# Reading the interface between a minibinder and a short-chain alcohol dehydrogenase

The starting design is a 90-residue minibinder that lays two helices and their connecting loop against a mostly helical surface of its target, a short-chain alcohol dehydrogenase from Actinomycetes. All structures and outcomes here are computed from models of the interface, not measured.

Target sequence: MGDMQLSGAVVLVTGASAGIGQVAAAKFAAQGARVLVHGRDSQRTRRVADEIGGRALIADLALPADRERLAAEALSTHGHVDVLVNNAGFGYLGPVSAMAVDVIRRLIEVDLLAAIELTRSLLPGMIERRRGAICFVTSIAGRTGVAGEAVYSATKAGLDTFADSLRVETAGSGVNVSVVVPGVVDTGFFETRGTPYTRSRPRPIPAETVADAVVRAVEREHAEEWRPRWLRIAPTVRALAPGAFRRLAVRFGRQT

Starting design: MTREEIAEKLKEILEIMKEGQKEDPKIFGDDDLDGPKKLVAFFLRDIAEKQVSDPKKREKILELVDKLLKLGPYDNPEEIFDEVIKILRS

Here is the predicted structure of the unmutated complex.
């Protein structure tokens, strides 16, 4: 199987008004893609779209009607969608016992359900044309769990498993499924989460590094991309030494 | 898990570290306390404490962990991993 040709490809990037999504959208556009820039904030989203010559699609992914409308608008703008980058999401740091139920519901709807529903809506056309790519931006939190981020970790683990099952389901259809697993990224994510990242380590990586991985995963049809790549050690340590891994997780949580 | 299975997983971890070092040498540096060196050090300590009954072998692995944590960003960890694997197979 060859690479996905990005020149002329119709690419929908969710959560593209800032951070990883913004940089990824710009990188897709620089390769000649016709980018659909999704965001919740109308001003920021339109600014990003204008800067890269793309189209702004405004939707709040917490709302079922907005998710349906976003899918319809994505399909109608250029007649089809070749690439879906499920990047939209937000985080939460705090004990589950103190979480407001509305925050729990919103995390599930935005970080997990929206990605699944958009995939369901766009996938049939990709299969029919025998050409498509679906990329999920997940997190190391989905592979290991992170103290204080239980619901966020669950959404990212759900995306990982959903992607694994979908990849098997779409094998031989011309549709490729990728997961990008970032660690701590230097973006506005922590301000939106409402709690700053206060550790000196691990040091946040640039959003550009993760965006490069997104474009690479889609173009090269890679099943997984890890940034930084050494994070792949963590699942191995968890599997072999779960007690030691749990002690590391407790120490990490105390530092926050 | 057998000692041989652990040895094979240590080889896998070594290759991931070498790939990461090529990508960003400073992630395997002296001042990266939460990076791959620290994660591997916790793993090796757990192996030494729980799966190595010979006190001399255990102490040797712990000495190798100290060496690992002292490696600079361009130092090659392979010799340390080879020594641990040799101890596990002995």
């Amino acid at each position: 199987m060859g690479d996905m040709q990005l020149s002329g490809a119709v690419v929908l990037v969710t959560g593209a008004s800032a951070g990883i999504g913004q940089v990824a959208a710009a990188k897709f556009a620089a390769q000649g893609a016709r980018v659909l820039v999704h965001g919740r904030d109308s001003q920021r989203t339109r600014r990003v779209a204008d800067e890269i010559g793309g189209r702004a699609l405004i939707a709040d992914l917490a709302l079922p009607a907005d998710r349906e409308r976003l899918a319809a608008e994505a399909l109608s703008t250029h007649g089809h969608v070749d690439v879906l980058v499920n990047n939209a999401g937000f985080g939460y740091l705090g004990p589950v016992s103190a979480m407001a139920v509305d925050v729990i519901r919103r995390l599930i709807e935005v970080d997990l359900l929206a990605a699944i529903e958009l995939t369901r809506s766009l996938l049939p056309g990709m299969i029919e044309r025998r050409r498509g790519a679906i990329c999920f931006v997940t997190s190391i939190a989905g592979r290991t769990g992170v103290a204080g981020e239980a619901v966020y970790s669950a959404t990212k683990a759900g995306l990982d498993t959903f992607a694994d099952s979908l990849r098997v389901e779409t094998a031989g259809s011309g549709v490729n499924v990728s997961v990008v697993v970032p660690g701590v990224v230097d973006t506005g994510f922590f301000e939106t989460r409402g709690t700053p990242y206060t550790r000196s380590r691990p040091r946040p990586i640039p959003a550009e590094t993760v965006a490069d991985a997104v474009v690479r995963a889609v173009e090269r049809e890679h099943a997984e991309e890890w940034r930084p790549r050494w994070l792949r050690i963590a699942p191995t340590v968890r599997a072999l030494a779960p007690g030691a891994f749990r002690r590391l997780a407790v120490r990490f949580g105390r530092q926050t | 898990m057998t000692r041989e299975e652990i040895a094979e997983k240590l080889k896998e971890i070594l290759e991931i570290m070498k790939e990461g070092q090529k990508e960003d040498p400073k992630i395997f540096g002296d001042d990266d306390l939460d990076g791959p060196k620290k994660l591997v050090a916790f793993f090796l300590r757990d192996i030494a404490e729980k799966q190595v009954s010979d006190p001399k072998k255990r102490e040797k692995i712990l000495e190798l962990v100290d060496k690992l944590l002292k490696l600079g960003p361009y130092d090659n960890p392979e010799e340390i991993f080879d020594e641990v694997i040799k101890i596990l197979r002995s």

On binder helix 1, I13 and I16 lie against target I233 and its neighbours, while E19 and E23 form salt bridges with target arginines. The binder loop passes target W230 and R201 to R203. On helix 2, L39, F42 and F43 meet a largely hydrophobic target stretch from I233 to L248. Each trial mutates the best design so far, called the parent, and is compared with it.

## Trial 1: M1L and D32E

Binder M1 rests on target L240, and D32 in the loop grazes target R201. With both mutated, predicted affinity is about unchanged, and the parent stays. L1 keeps the L240 contact, as suits another hydrophobic side chain, while E32 finds no steady partner.

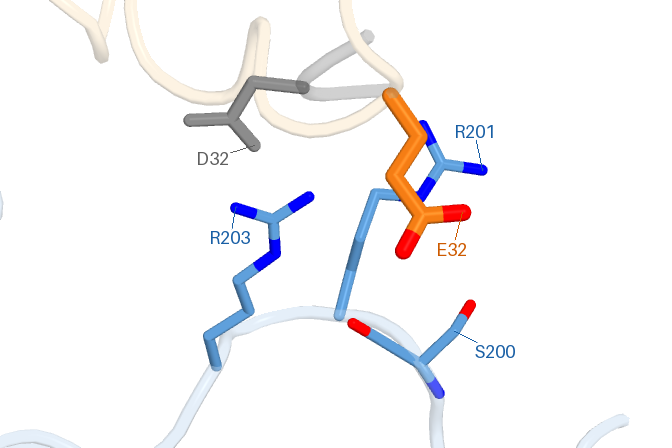
D32E is shown with the old side chain gray, the new one orange, and target S200, R201 and R203 blue. These views use one predicted model apiece and draw its polar contacts as dashes; only those that persist from model to model count as bonds in the text.

## Trial 2: F43K

F43, on binder helix 2, covers target V237, L240 and A241. Lysine here ranks worse and is dropped. Its pose is too uncertain to assign contacts, but a charge is probably a poor match for this nonpolar patch.

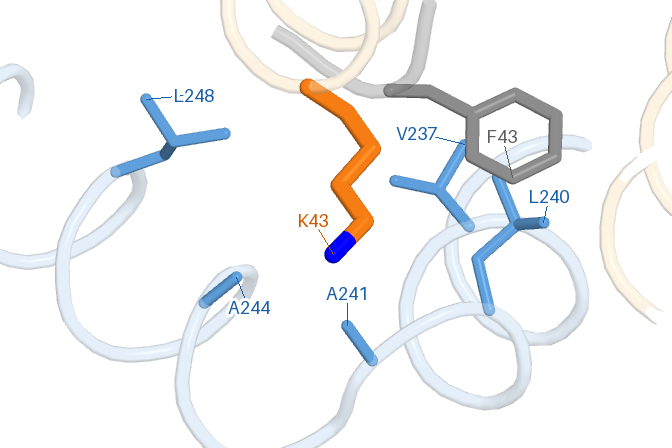
F43K is shown with target V237, L240, A241, A244 and L248.

## Trial 3: I16M and D46K

Binder I16 touches target W230, R232 and I233. D46, on helix 2, lies against target A241 and A244 and pairs with R247. Together the mutations are predicted to be damaging, so neither is kept. No reliable pose emerges. K46 might repel R247, but its effect cannot be separated from that of M16.

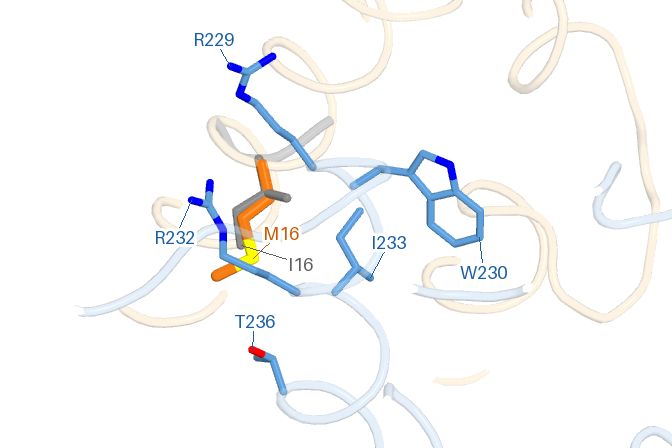
I16M is shown with target R229, W230, R232, I233 and T236.

## Trial 4: E8K

E8, on binder helix 1, has no lasting target contact. Reversing its charge leaves computed binding level, and the parent stands. K8 also lacks a partner, which probably explains the indifference.

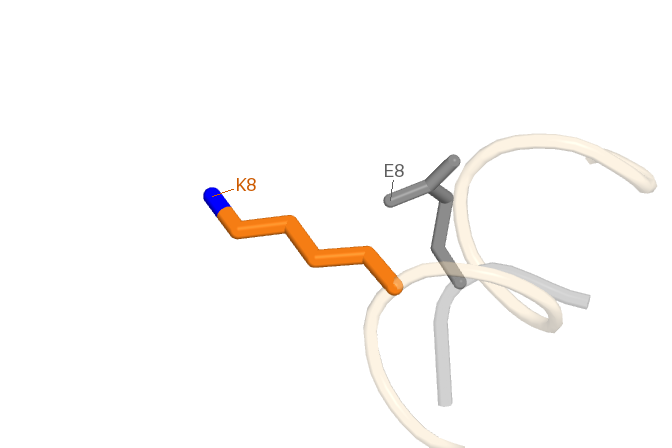
E8K is shown with no target residue close enough to draw.

## Trial 5: L33W

In the binder loop, L33 only brushes target R201. Tryptophan ranks about the same and is not adopted. It reaches target L248, R251 and F252, but binder D31 loses its hydrogen bond and salt bridge to R201, so gain and loss may cancel.

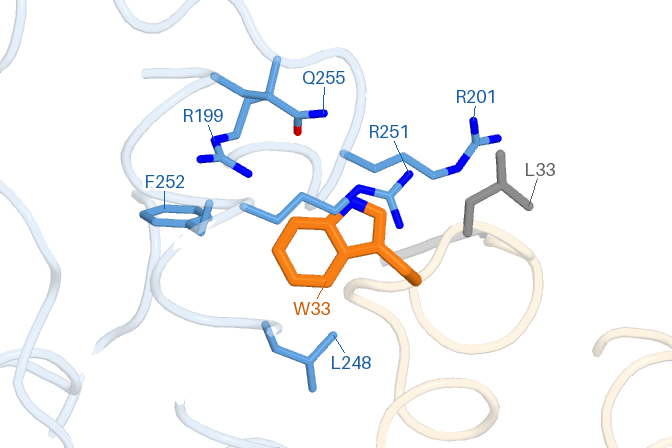
L33W is shown with target R201, L248, R251 and F252.

## Trial 6: D31E

Binder loop residue D31 forms salt bridges with target R201 and R203, and its backbone hydrogen-bonds to R201. The longer glutamate is predicted to be tolerated, without displacing the parent. E31 holds none of these contacts, suggesting that they contribute little.

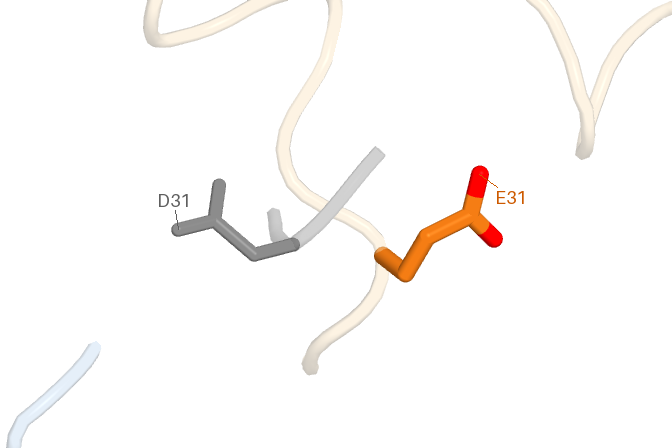
D31E is shown with the old binder laid onto the new pose and no target residue near enough to draw.

## Trial 7: E23F

Binder E23 pairs with target R227 and R229 and hydrogen-bonds to the R229 backbone. Predicted affinity hardly moves with phenylalanine, so E23 stays. The ring merely skims R229, but binder F28 now meets both arginines and D30 bonds to the R229 backbone, perhaps compensating.

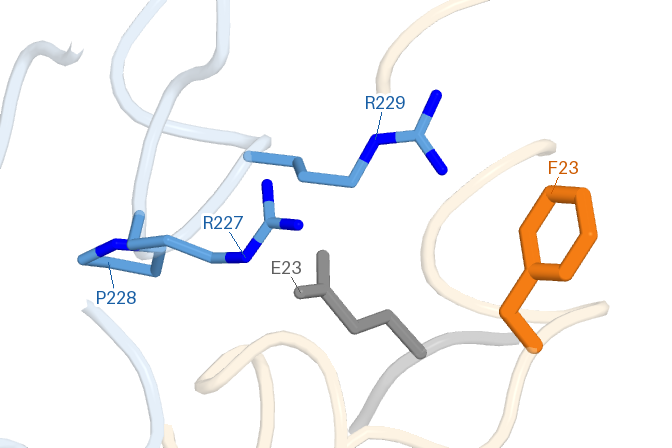
E23F is shown with target R227, P228 and R229.

## Trial 8: P36V

P36, early in binder helix 2, sits against target W230. Valine ranks alongside the parent and is not carried forward. The modelled pose is unreliable, so this tie says little about what the position prefers.

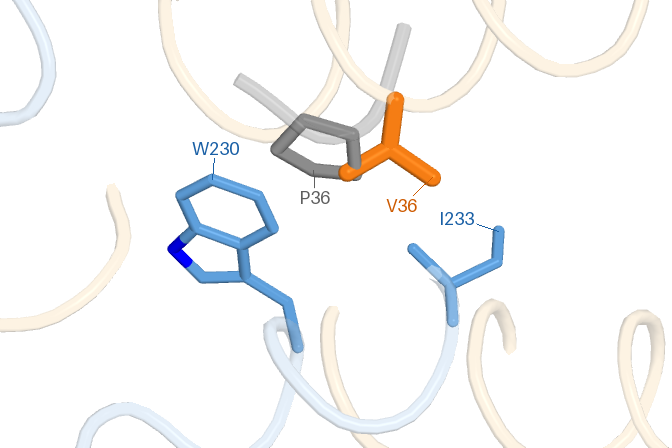
P36V is shown with target W230 and I233.

## Trial 9: D34M

D34, in the binder loop, touches target P202. With methionine, predicted affinity rises sharply, and this variant becomes the parent.

M34 lies against a different surface, formed by target F245, L248 and F252. A flexible, nonpolar side chain can fit among such residues without the cost of stripping water from a carboxylate, which likely explains the gain. Its neighbours also adjust: binder D32 takes over P202, L33 meets L248, and D30 pairs with target R201.

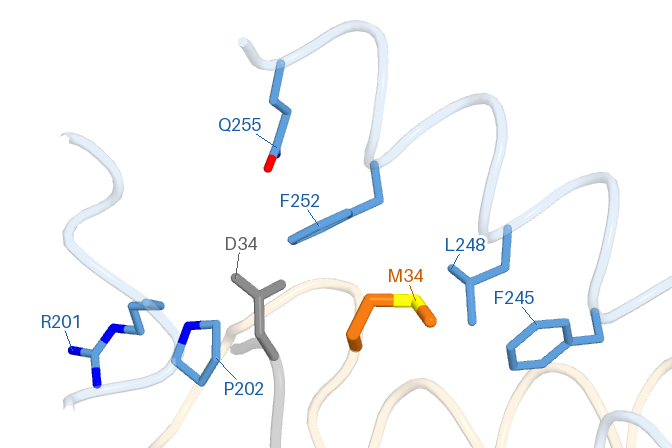
D34M is shown with target P202, F245, L248 and F252.

## Trial 10: E19K

In the new parent, E19 on helix 1 lies along target R229 and forms a salt bridge with it. Computed binding goes down steeply with lysine, and the mutation is discarded. K19 has no stable contact. The reversal probably both removes an attraction and brings a positive charge near the target's arginines.

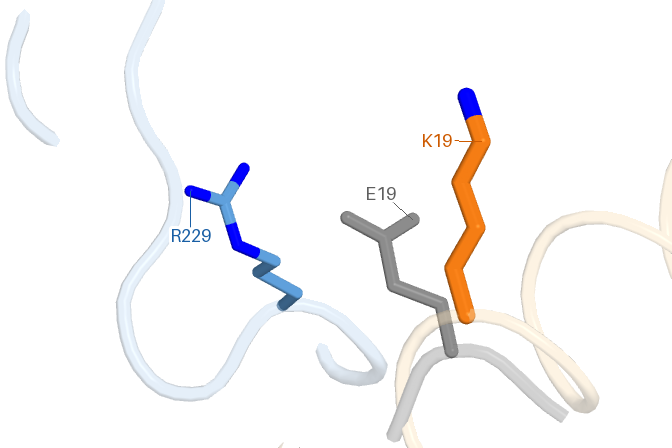
E19K is shown with target R229.

## Trial 11: F42T

F42, on binder helix 2, leans on target L248. Threonine is predicted to be advantageous and joins D34M in the parent. T42 touches target A244 instead. Elsewhere, binder I16 regains target R232 and F43 loses target A241. With L33 and M34 already covering L248, a smaller residue may let the helix seat better, though the contacts do not settle the cause.

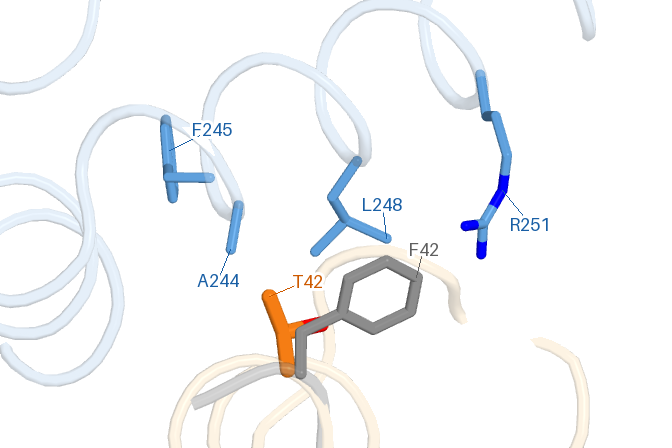
F42T is shown with target A244, F245, L248 and R251.

## Trial 12: L33D

Binder L33 now rests against target R251, F252 and Q255. Aspartate makes little difference to predicted affinity, and leucine remains. D33 trades that packing for a hydrogen bond to Q255, suggesting a position at the patch's edge where either chemistry serves.

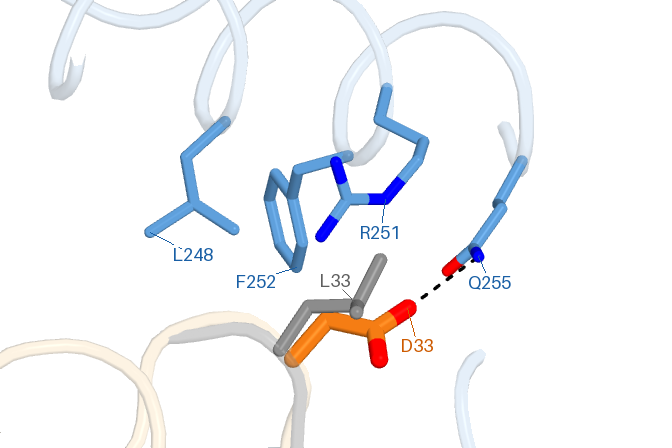
L33D is shown with target L248, R251, F252 and Q255.

## Trial 13: I16Q and F43Y

Binder I16 contacts target W230, R232 and I233, while F43 contacts target V237 and L240. The more polar pair is predicted to be tolerated, leaving the parent in place. Q16 loses W230 but adds a hydrogen bond to the I233 backbone, and Y43 keeps both of phenylalanine's partners. The preserved packing may explain the tie, although opposing effects could be hidden.

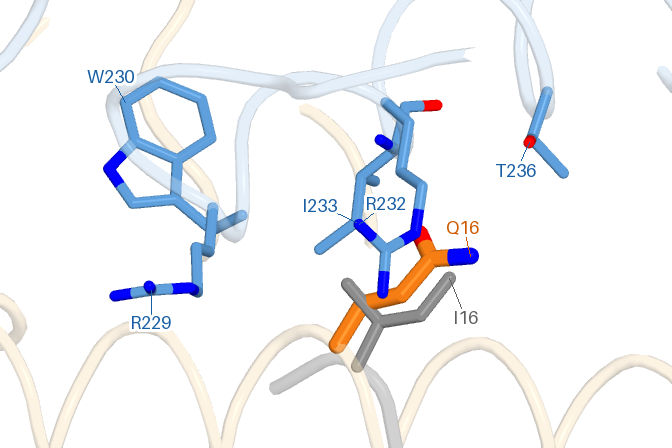
I16Q is shown with target W230, R232 and I233.

## Trial 14: I6Y and F43L

I6, on binder helix 1, has no regular target partner, and F43 still covers target V237 and L240. The double mutant ranks better, and both mutations enter the parent. Y6 just grazes L240, while L43 retains V237 and L240. Leucine may fit this aliphatic surface more comfortably, or tyrosine may help cover it. The contacts change too little to say, and neither mutation is tested alone.

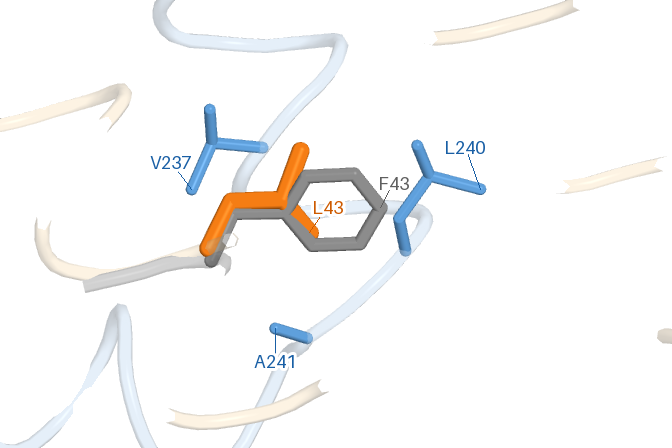
F43L is shown with target V237, L240 and A241.

## Trial 15: G29A

G29, in the binder loop, makes no persistent target contact. Computed binding holds steady with alanine, so glycine stays. A29 scarcely reaches target R201, probably too lightly to matter.

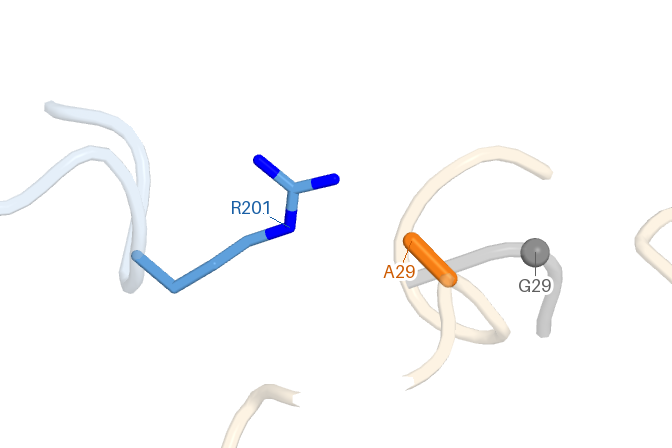
G29A is shown with target R201.

## Trial 16: I13E

I13, on binder helix 1, nestles against target I233 and T236. Glutamate makes predicted affinity fall sharply and is rejected. E13 gains a salt bridge to target R232 and a hydrogen bond to T236, but gives up I233. Binder I16 also loses target W230, and D30 loses target R203. The new polar bonds apparently cannot repay the lost packing and the cost of placing a charge beside a hydrophobic surface.

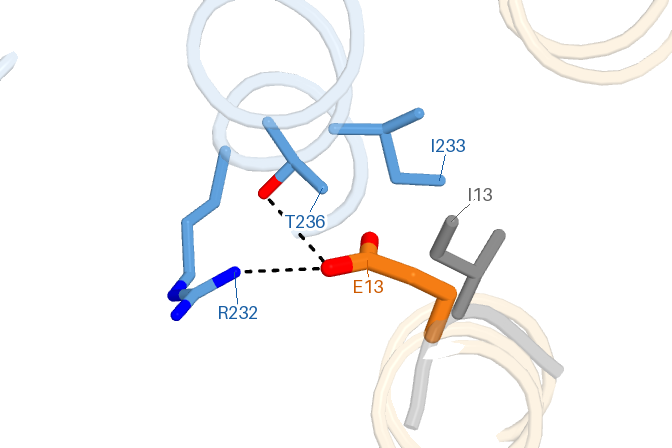
I13E is shown with target R232, I233 and T236.

## The final design: I6Y, D34M, F42T and F43L

The best design is the variant from trial 14. It ranks far better than the start, and its interface is predicted with confidence.

Final sequence: MTREEYAEKLKEILEIMKEGQKEDPKIFGDDDLMGPKKLVATLLRDIAEKQVSDPKKREKILELVDKLLKLGPYDNPEEIFDEVIKILRS

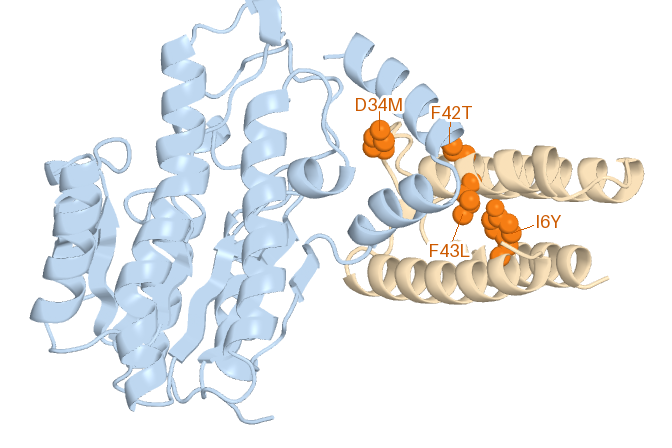
The final complex is shown with the target pale blue, the binder pale orange, and side chains that differ from the start as orange spheres.

## What this target wants from a binder

The predictions favor nonpolar side chains on the target's hydrophobic helical surfaces. The clearest cases are methionine at binder position 34, against target F245, L248 and F252, and isoleucine at 13, against target I233 and T236. Binder I16 and L39 extend this packing. Position 43 suits an uncharged side chain that covers target V237 and L240, with leucine favored when accompanied by Y6. At 42, with M34 present, the smaller threonine is preferred to phenylalanine.

The models also favor glutamate at binder position 19, within reach of target R229 or R232. Positions 8, 23, 29, 31, 32 and 33 accept the substitutions tried, even where salt bridges disappear. The choices to avoid are an acid at 13 or 34, lysine at 19 or 43, and the combination of I16M with D46K.